The target was a DsrE/DsrF-like family protein.

Target sequence: MALKLLLHVPDAARYKVALNMGINFLKTRKEGETLTARVLVNAQGITVLLEDDSQADEKRKLFMELGGEIYFCENAMKAFDVPKEKVPAGCFTVPAGIRALVEWQEEGFRYVRA

Starting minibinder sequence: MSASERDEYYREIKYEIHVDALGAHGMKYTPERWELALQDPEVQRAYEKFRRTGSMEAFFEMMAAMDRFVKRLKAAQ

Predicted starting complex, target first:
């Protein structure tokens, strides 16, 4: 059985909650299941990349250790002057987050707005 | 969902569309540019249709209206 979760973070205040949701989801994996979890950060949410938040860093690392993927919107980074170098190692970017949200739902990801 | 919560939900999506359009054209977000977008007649009309219907068609019309607004804003600088 394959389950695909898409957690949308358009607001920086919801970033840690989204990571917790992803962590909790991935921890439910049963033998033989394939669980995929993507976090997409866009709009004002992109400003998490400019903050020094050790709790967010810890949750990010755990989410990624469990197989979670985090994507940051390049258009949002441009709009908020977030340099590419702020993207943590192992995280990804997409050119347009709003387009990725649509395309991934067409691929079978179940949308949750954190 | 209360009427107030519904209005805020759609306003947040408009904001996300605005930020995306700015970034696509290499422009920075500022509160002043957001206020100009809120006052633009084409953006207003697309937003009201989107808020009223919630349809994917209206969503893409909202994206197109915002893209045209940002192009006009860029051309004026």
């Amino acid at each position: 059985m394959a389950l695909k979760l898409l957690l949308h973070v358009p607001d920086a205040a919801r970033y840690k909650v989204a990571l917790n949701m992803g962590i909790n989801f991935l921890k439910t994996r049963k033998e033989g299941e394939t669980l995929t979890a993507r976090v997409l950060v866009n709009a004002q949410g992109i400003t998490v990349l400019l903050e020094d938040d050790s709790q967010a860093d810890e949750k990010r690392k755990l989410f990624m250790e469990l197989g979670g993927e985090i994507y940051f919107c390049e258009n949002a980074m441009k709009a908020f002057d977030v340099p590419k170098e702020k993207v943590p190692a192992g995280c990804f970017t997409v050119p347009a987050g709003i387009r990725a949200l649509v395309e991934w739902q067409e691929e079978g990801f179940r949308y949750v707005r954190a | 969902m209360s009427a107030s919560e519904r209005d805020e939900y759609y306003r947040e999506i408009k904001y996300e569309i605005h930020v995306d359009a700015l970034g696509a054209h290499g422009m920075k977000y500022t509160p002043e540019r957001w206020e100009l977008a809120l006052q633009d007649p084409e953006v207003q009309r697309a937003y009201e249709k989107f808020r009223r219907t919630g349809s994917m068609e209206a969503f893409f019309e909202m994206m197109a209206a915002m893209d045209r607004f940002v192009k006009r804003l860029k051309a004026a600088q």

All structures and effects on binding described here were computational predictions, not measurements.

## Round 1: V19Q, Y29Q, M63F

The binder's Val19, on helix 1, rested against the target's Ala43, Ala76 and Phe80. Its loop residue Tyr29 met target Ala79 and Phe80, while Met63 grazed target Ile98. Were the binder to take on V19Q, Y29Q and M63F, the predicted result would be a large loss of binding. No reliable complex emerged, possibly because polar glutamines suited this nonpolar patch poorly.

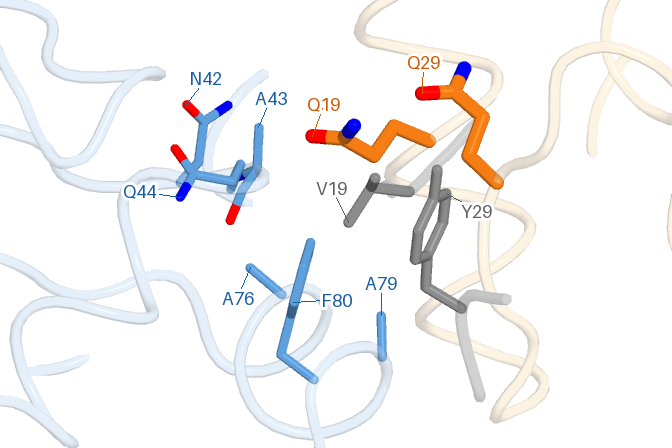
V19Q and Y29Q near target Ala43, Ala76, Ala79 and Phe80, with old side chains gray, new ones orange and target residues blue. The close-ups each come from a single predicted structure, whose polar contacts are dashed; the discussion ignores those that don't recur across predictions.

## Round 2: V19M, F59I

The binder was changed by V19M and F59I, the latter replacing a helix 4 ring that lay against target Ile98 and Val102. What followed for predicted binding was severe impairment. The binder's placement became uncertain, so neither substitution could be singled out.

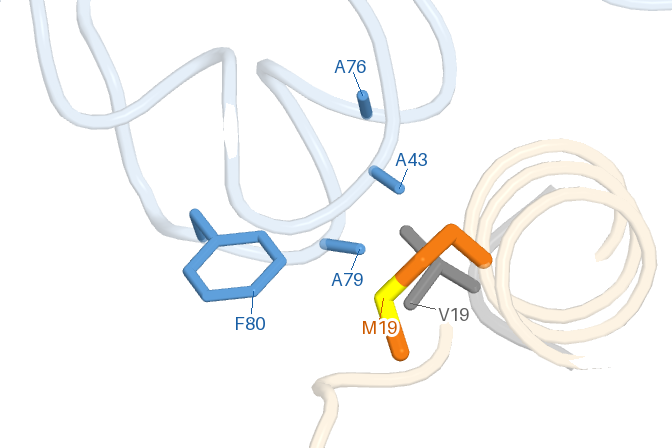
V19M beside target Ala43, Ala76, Ala79 and Phe80.

## Round 3: I13K, V19I, Y29E

V19I and Y29E altered the residues beside target Phe80, while I13K replaced one with no lasting target contact. Compared with the parent sequence, still the starting design, the trio was predicted to reduce affinity sharply. It yielded no dependable contacts, though a carboxylate at position 29 may have been costly beside nonpolar groups.

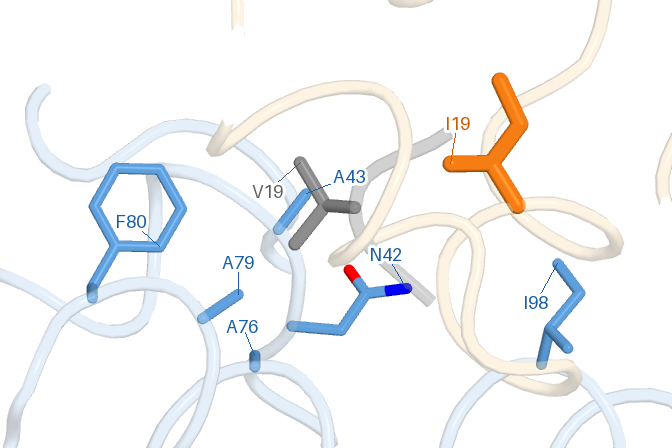
V19I, overlaid on the parent's pose, near target Ala43, Ala76 and Phe80.

## Round 4: S2N, E12Q

The binder's Glu12 formed a salt bridge with target Arg113, whereas Ser2 had no regular partner on the target. In the model, S2N and E12Q rendered the binder much stickier toward the target, and both entered the parent sequence.

Asn2 remained out of contact, Gln12 only brushed Arg113, and binder Glu16 lost a hydrogen bond to target His8. These contacts did not readily explain the gain. Since Glu16 also paired with Arg113, one possibility was that a second acid nearby had cost more in repulsion and lost hydration than it returned.

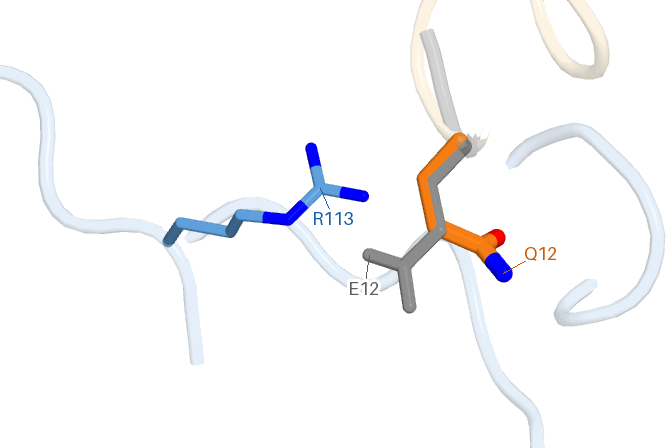
E12Q beside target Arg113.

## Round 5: Q12E, H18L

Q12E restored the acid next to target Arg113, and H18L replaced a histidine outside the interface. Judged against the parent sequence, the pair conferred greatly diminished predicted binding. Glu12 regained its salt bridge, and Leu18 found no target partner. This supported a preference for a neutral residue at position 12, although neither this round nor the previous one isolated it.

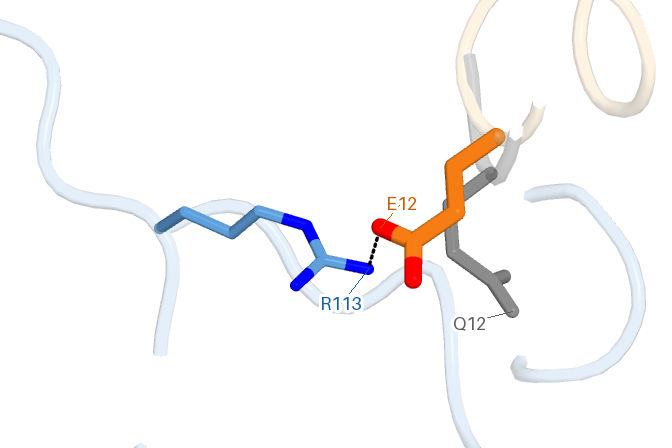
Q12E beside target Arg113.

## Round 6: K14M, Y15F, E16M

On helix 1, Lys14 had no lasting target contact, Tyr15 leaned on target Ala43 and Gln44, and Glu16 touched target Pro10 and Ala43 while pairing with Arg113. When K14M, Y15F and E16M were applied, computed binding went down steeply.

Met14 stayed out of contact, and Phe15 shifted to target Phe80. Met16 fitted against target His8, Pro10 and Ala43 but could not form a salt bridge, a plausible source of the loss.

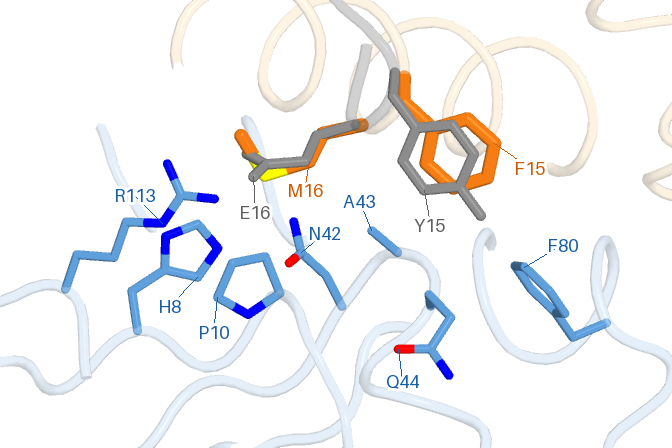
E16M and Y15F among target His8, Pro10, Ala43, Gln44, Phe80 and Arg113.

## Round 7: E16N, F59I, F60Y

The binder's Glu16 paired with target Arg113, Phe59 covered target Ile98, and Phe60 skimmed target Val102. Were the binder to adopt E16N, F59I and F60Y, the expected result would be far weaker binding.

Asn16 hydrogen-bonded to target His8 and Asn42, Tyr60 settled against Val102, and binder Ile17 and Asp20 gained packing. However, the salt bridge was gone, and Ile59 left Ile98 and scarcely reached Val102. The new contacts apparently could not replace the old ones.

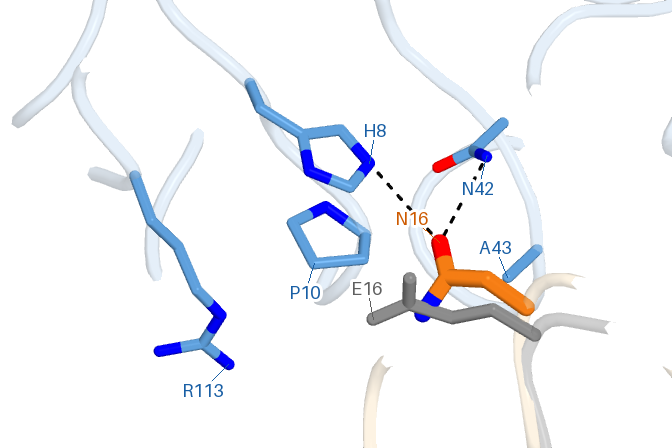
E16N near target His8, Asn42 and Arg113.

## Round 8: Y15I, V19L, F60I

The binder was changed by Y15I and V19L, both beside target Ala43, and by F60I, at the edge of target Val102. A major impairment of modelled binding followed. No trustworthy bound arrangement was found, but the result hinted that hydrophobicity alone was insufficient and that shape mattered too.

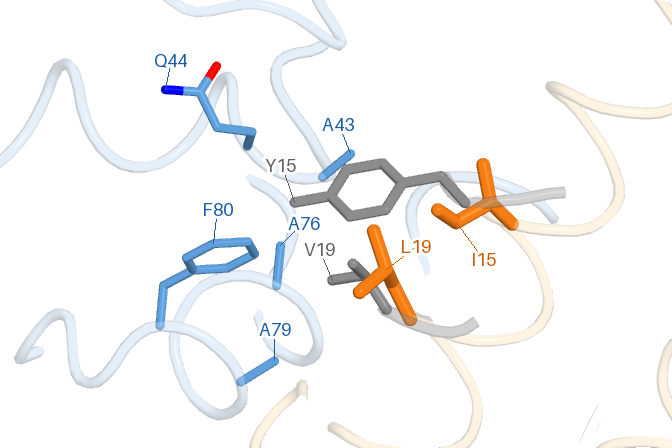
V19L and Y15I near target Ala43, Gln44, Ala76 and Phe80.

## Round 9: R6E, R51K

Neither Arg6, on binder helix 1, nor Arg51, on helix 3, consistently touched the target. Compared with the parent sequence, R6E and R51K were predicted to reduce affinity greatly. The new residues also stayed clear of the target, so the contacts offered no explanation.

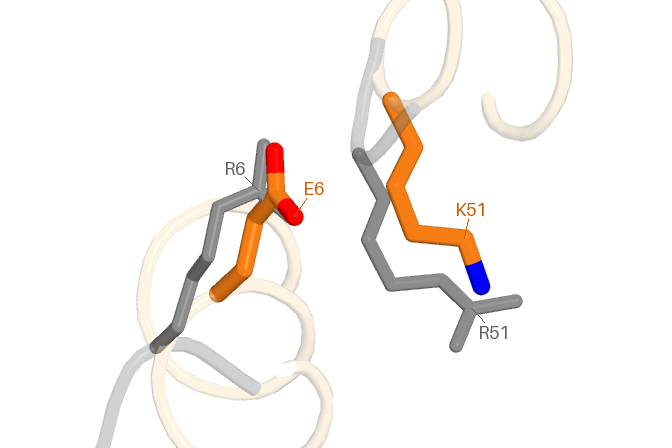
R6E and R51K, with no target residue near enough to be drawn.

## Round 10: E16M, I17F

E16M replaced the acid paired with target Arg113, and I17F enlarged a neighbour that lacked a steady target partner. In the prediction, they left the binder far less sticky. Met16 again met target His8, Pro10 and Ala43, Phe17 reached target Ile98, and binder Asp20 gained a backbone hydrogen bond to target Asn75. These additions seemed unable to offset the missing charge pair.

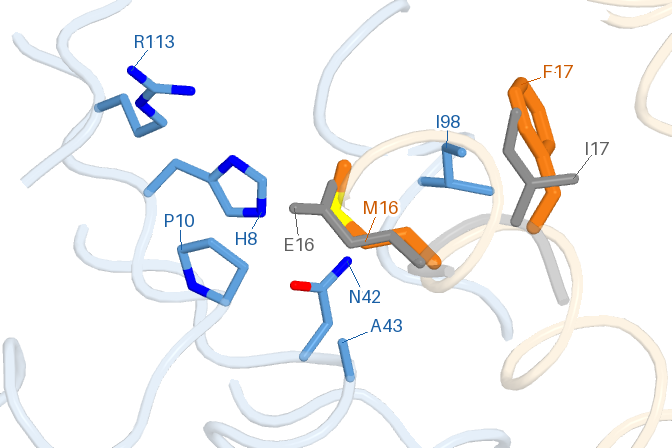
E16M and I17F near target His8, Pro10, Ile98 and Arg113.

## Round 11: Q12E, D20R, A24N

The binder's Asp20 hydrogen-bonded to target Asn75 and touched target Ile98. Ala24 made a backbone hydrogen bond to the same asparagine, and Gln12 brushed target Arg113. Judged against the parent sequence, Q12E, D20R and A24N conferred much poorer computed binding. The binder could not be placed reliably, perhaps because a long, positive arginine did not fit a site that had held a short acid.

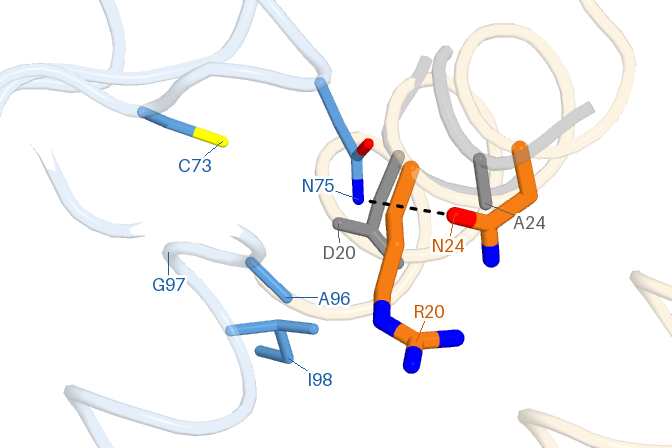
D20R and A24N near target Asn75, Ala96, Gly97 and Ile98.

## Round 12: Y29F, M56V, F59L

The binder's Tyr29 lay against target Ala79 and Phe80, its backbone hydrogen-bonded to that of Ala79. On helix 4, Met56 and Phe59 contacted target Val102 and Ile98, respectively. When Y29F, M56V and F59L were applied, predicted binding fell sharply.

Phe29 kept the tyrosine's contacts, but Val56 lost touch with the target and Leu59 only grazed Val102. Reduced hydrophobic packing by the smaller helix 4 side chains was therefore the likelier cause.

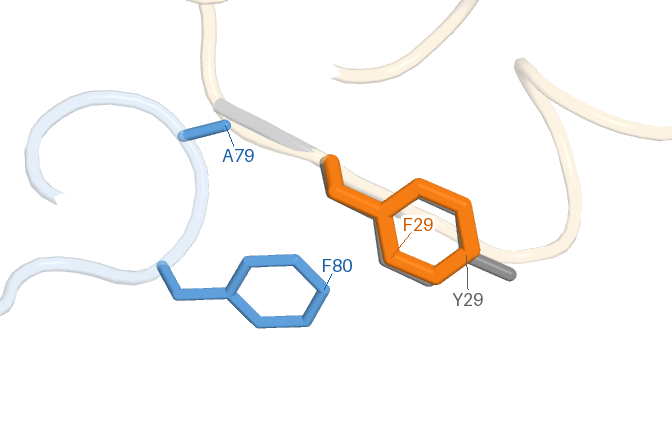
Y29F beside target Ala79 and Phe80.

## Round 13: Y15S, A24V, F59M

The binder's Tyr15 met target Ala43 and Gln44, Ala24 bonded to target Asn75, and Phe59 rested on target Ile98. Were the binder to take on Y15S, A24V and F59M, the modelled result would be a heavy loss of binding. No convincing complex formed, leaving the removal of the aromatic rings as only a tentative explanation.

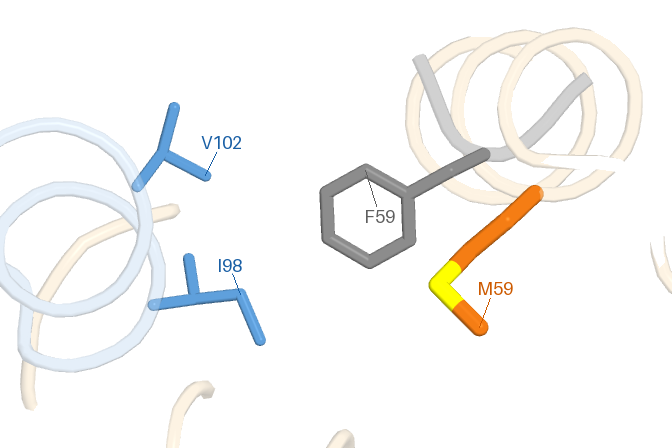
F59M, overlaid on the parent's pose, near target Ile98 and Val102.

## Round 14: Y9Q, V19F

The binder was changed by Y9Q, where tyrosine had skimmed target Arg113, and V19F, where valine had nestled among target Ala43, Ala76 and Phe80. What followed was a strong predicted impairment of binding.

Gln9 touched target Tyr111, and Phe19 exchanged Ala76 for target Ala79. Meanwhile, binder Tyr15 lost target Gln44, and binder Glu16 lost both Ala43 and its salt bridge. The bulky ring may have displaced helix 1.

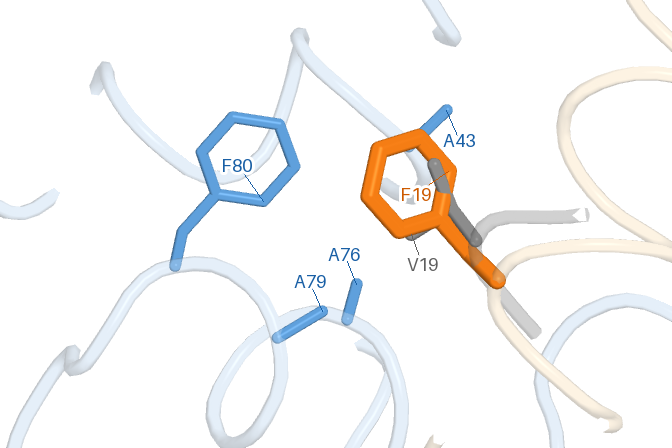
V19F among target Ala43, Ala76, Ala79 and Phe80.

## Round 15: E16M, T30S

E16M replaced the partner of target Arg113, while T30S trimmed a loop residue outside the interface. Compared with the parent sequence, they were predicted to lower affinity greatly. Met16 contacted target His8, Pro10 and Ala43, and Ser30 had no target partner. Because T30S was so mild, this was the clearest suggestion that position 16 needed its charge.

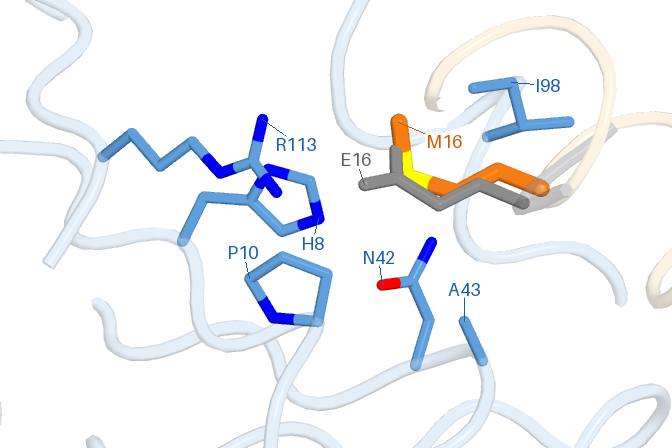
E16M near target His8, Pro10, Ala43 and Arg113.

## Round 16: Q12E, E16M, D20E

The binder's Gln12 and Glu16 faced target Arg113, and Asp20 contacted target Asn75 and Ile98. In the model, Q12E, E16M and D20E rendered the binder less sticky, though the drop was milder than in earlier rounds with Met16.

Glu12 took over the salt bridge, and Met16 touched target His8, Pro10 and Ile98. Glu20 kept the aspartate's contacts, added target Ala96, and hydrogen-bonded to the backbone of target Gly97 and Ile98. Either new glutamate could have softened the loss.

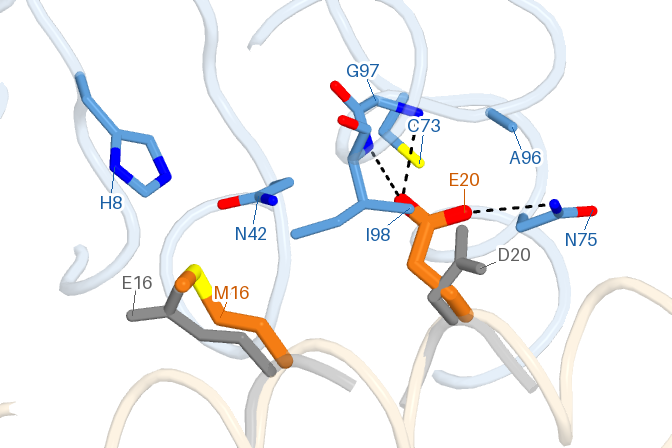
D20E and E16M near target His8, Asn75, Ala96, Gly97 and Ile98.

## Round 17: Y15F, D20E, F60Y

The binder's Tyr15 lay against target Ala43 and Gln44, Asp20 met target Asn75 and Ile98, and Phe60 grazed target Val102. Judged against the parent sequence, Y15F, D20E and F60Y conferred improved predicted binding, and all were carried forward.

Phe15 moved onto target Phe80, and Tyr60 still only skimmed Val102. Glu20 kept the bond to Asn75 and again reached target Ala96 and the backbone of Gly97 and Ile98. Its extra methylene probably brought the carboxylate within range of backbone NH groups, although this round did not separate its contribution from the others.

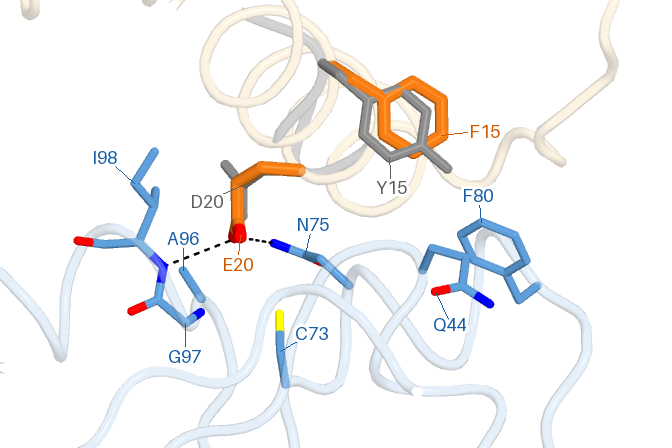
D20E and Y15F near target Gln44, Asn75, Phe80, Gly97 and Ile98.

## Round 18: Y9N, M27F, K28H

In the new parent sequence, Tyr9 leaned on target Arg113. In the binder's loop, Met27 brushed target Lys78 and Ala79, and Lys28 formed a salt bridge with target Asp81. When Y9N, M27F and K28H were applied, expected binding went down steeply. The bound position was unresolved, but histidine, being shorter and mostly neutral, was unlikely to preserve the lysine's charge pair.

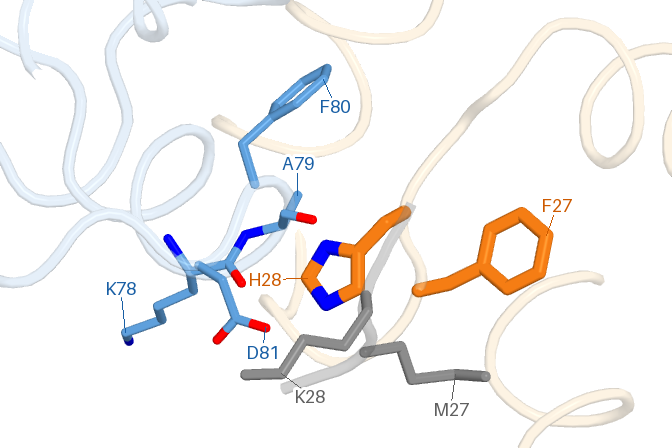
K28H and M27F, overlaid on the parent's pose, near target Lys78, Ala79, Phe80 and Asp81.

## What the predictions favored

The best design came from round 17 and carried S2N, E12Q, Y15F, D20E and F60Y. It was predicted to bind far better than the starting design, with a confidently modelled interface.

Final sequence: MNASERDEYYRQIKFEIHVEALGAHGMKYTPERWELALQDPEVQRAYEKFRRTGSMEAFYEMMAAMDRFVKRLKAAQ

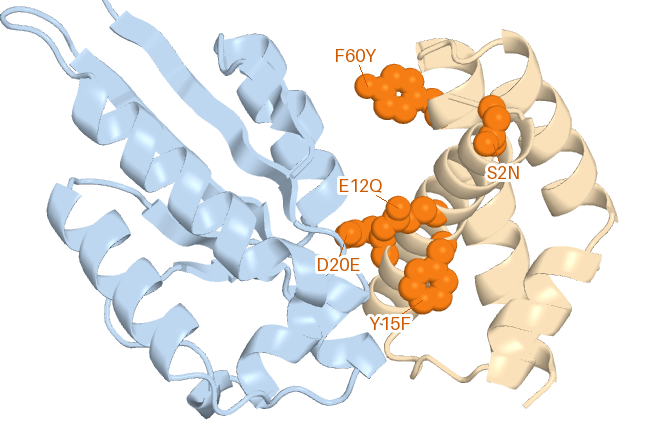
The whole final complex, with the target pale blue, the binder pale orange and side chains that differ from the start as orange spheres.

Because substitutions always came in groups, the preferences at single positions remained inferences. On binder helix 1, the predictions favored Glu16 paired with target Arg113, alongside a neutral Gln12, which hydrogen-bonded to that arginine in the final model. They also favored a glutamate at position 20, long enough to reach the backbone of target Gly97 and Ile98 while holding Asn75.

The target's nonpolar patch of Ala43, Ala76, Ala79 and Phe80 suited a compact Val19 flanked by aromatic rings at binder positions 15 and 29. The best design also kept Tyr9 against target Arg113, a small Ala24 beside target Asn75, a positive Lys28 at target Asp81, and hydrophobic Phe59 and Met63 over target Ile98.

The predictions disfavored designs that removed the charge at binder position 16, enlarged Val19 or Ala24, put arginine at position 20, or gave up the rings at positions 9, 15, 29 or 59. Extra contacts elsewhere did not rescue any such design.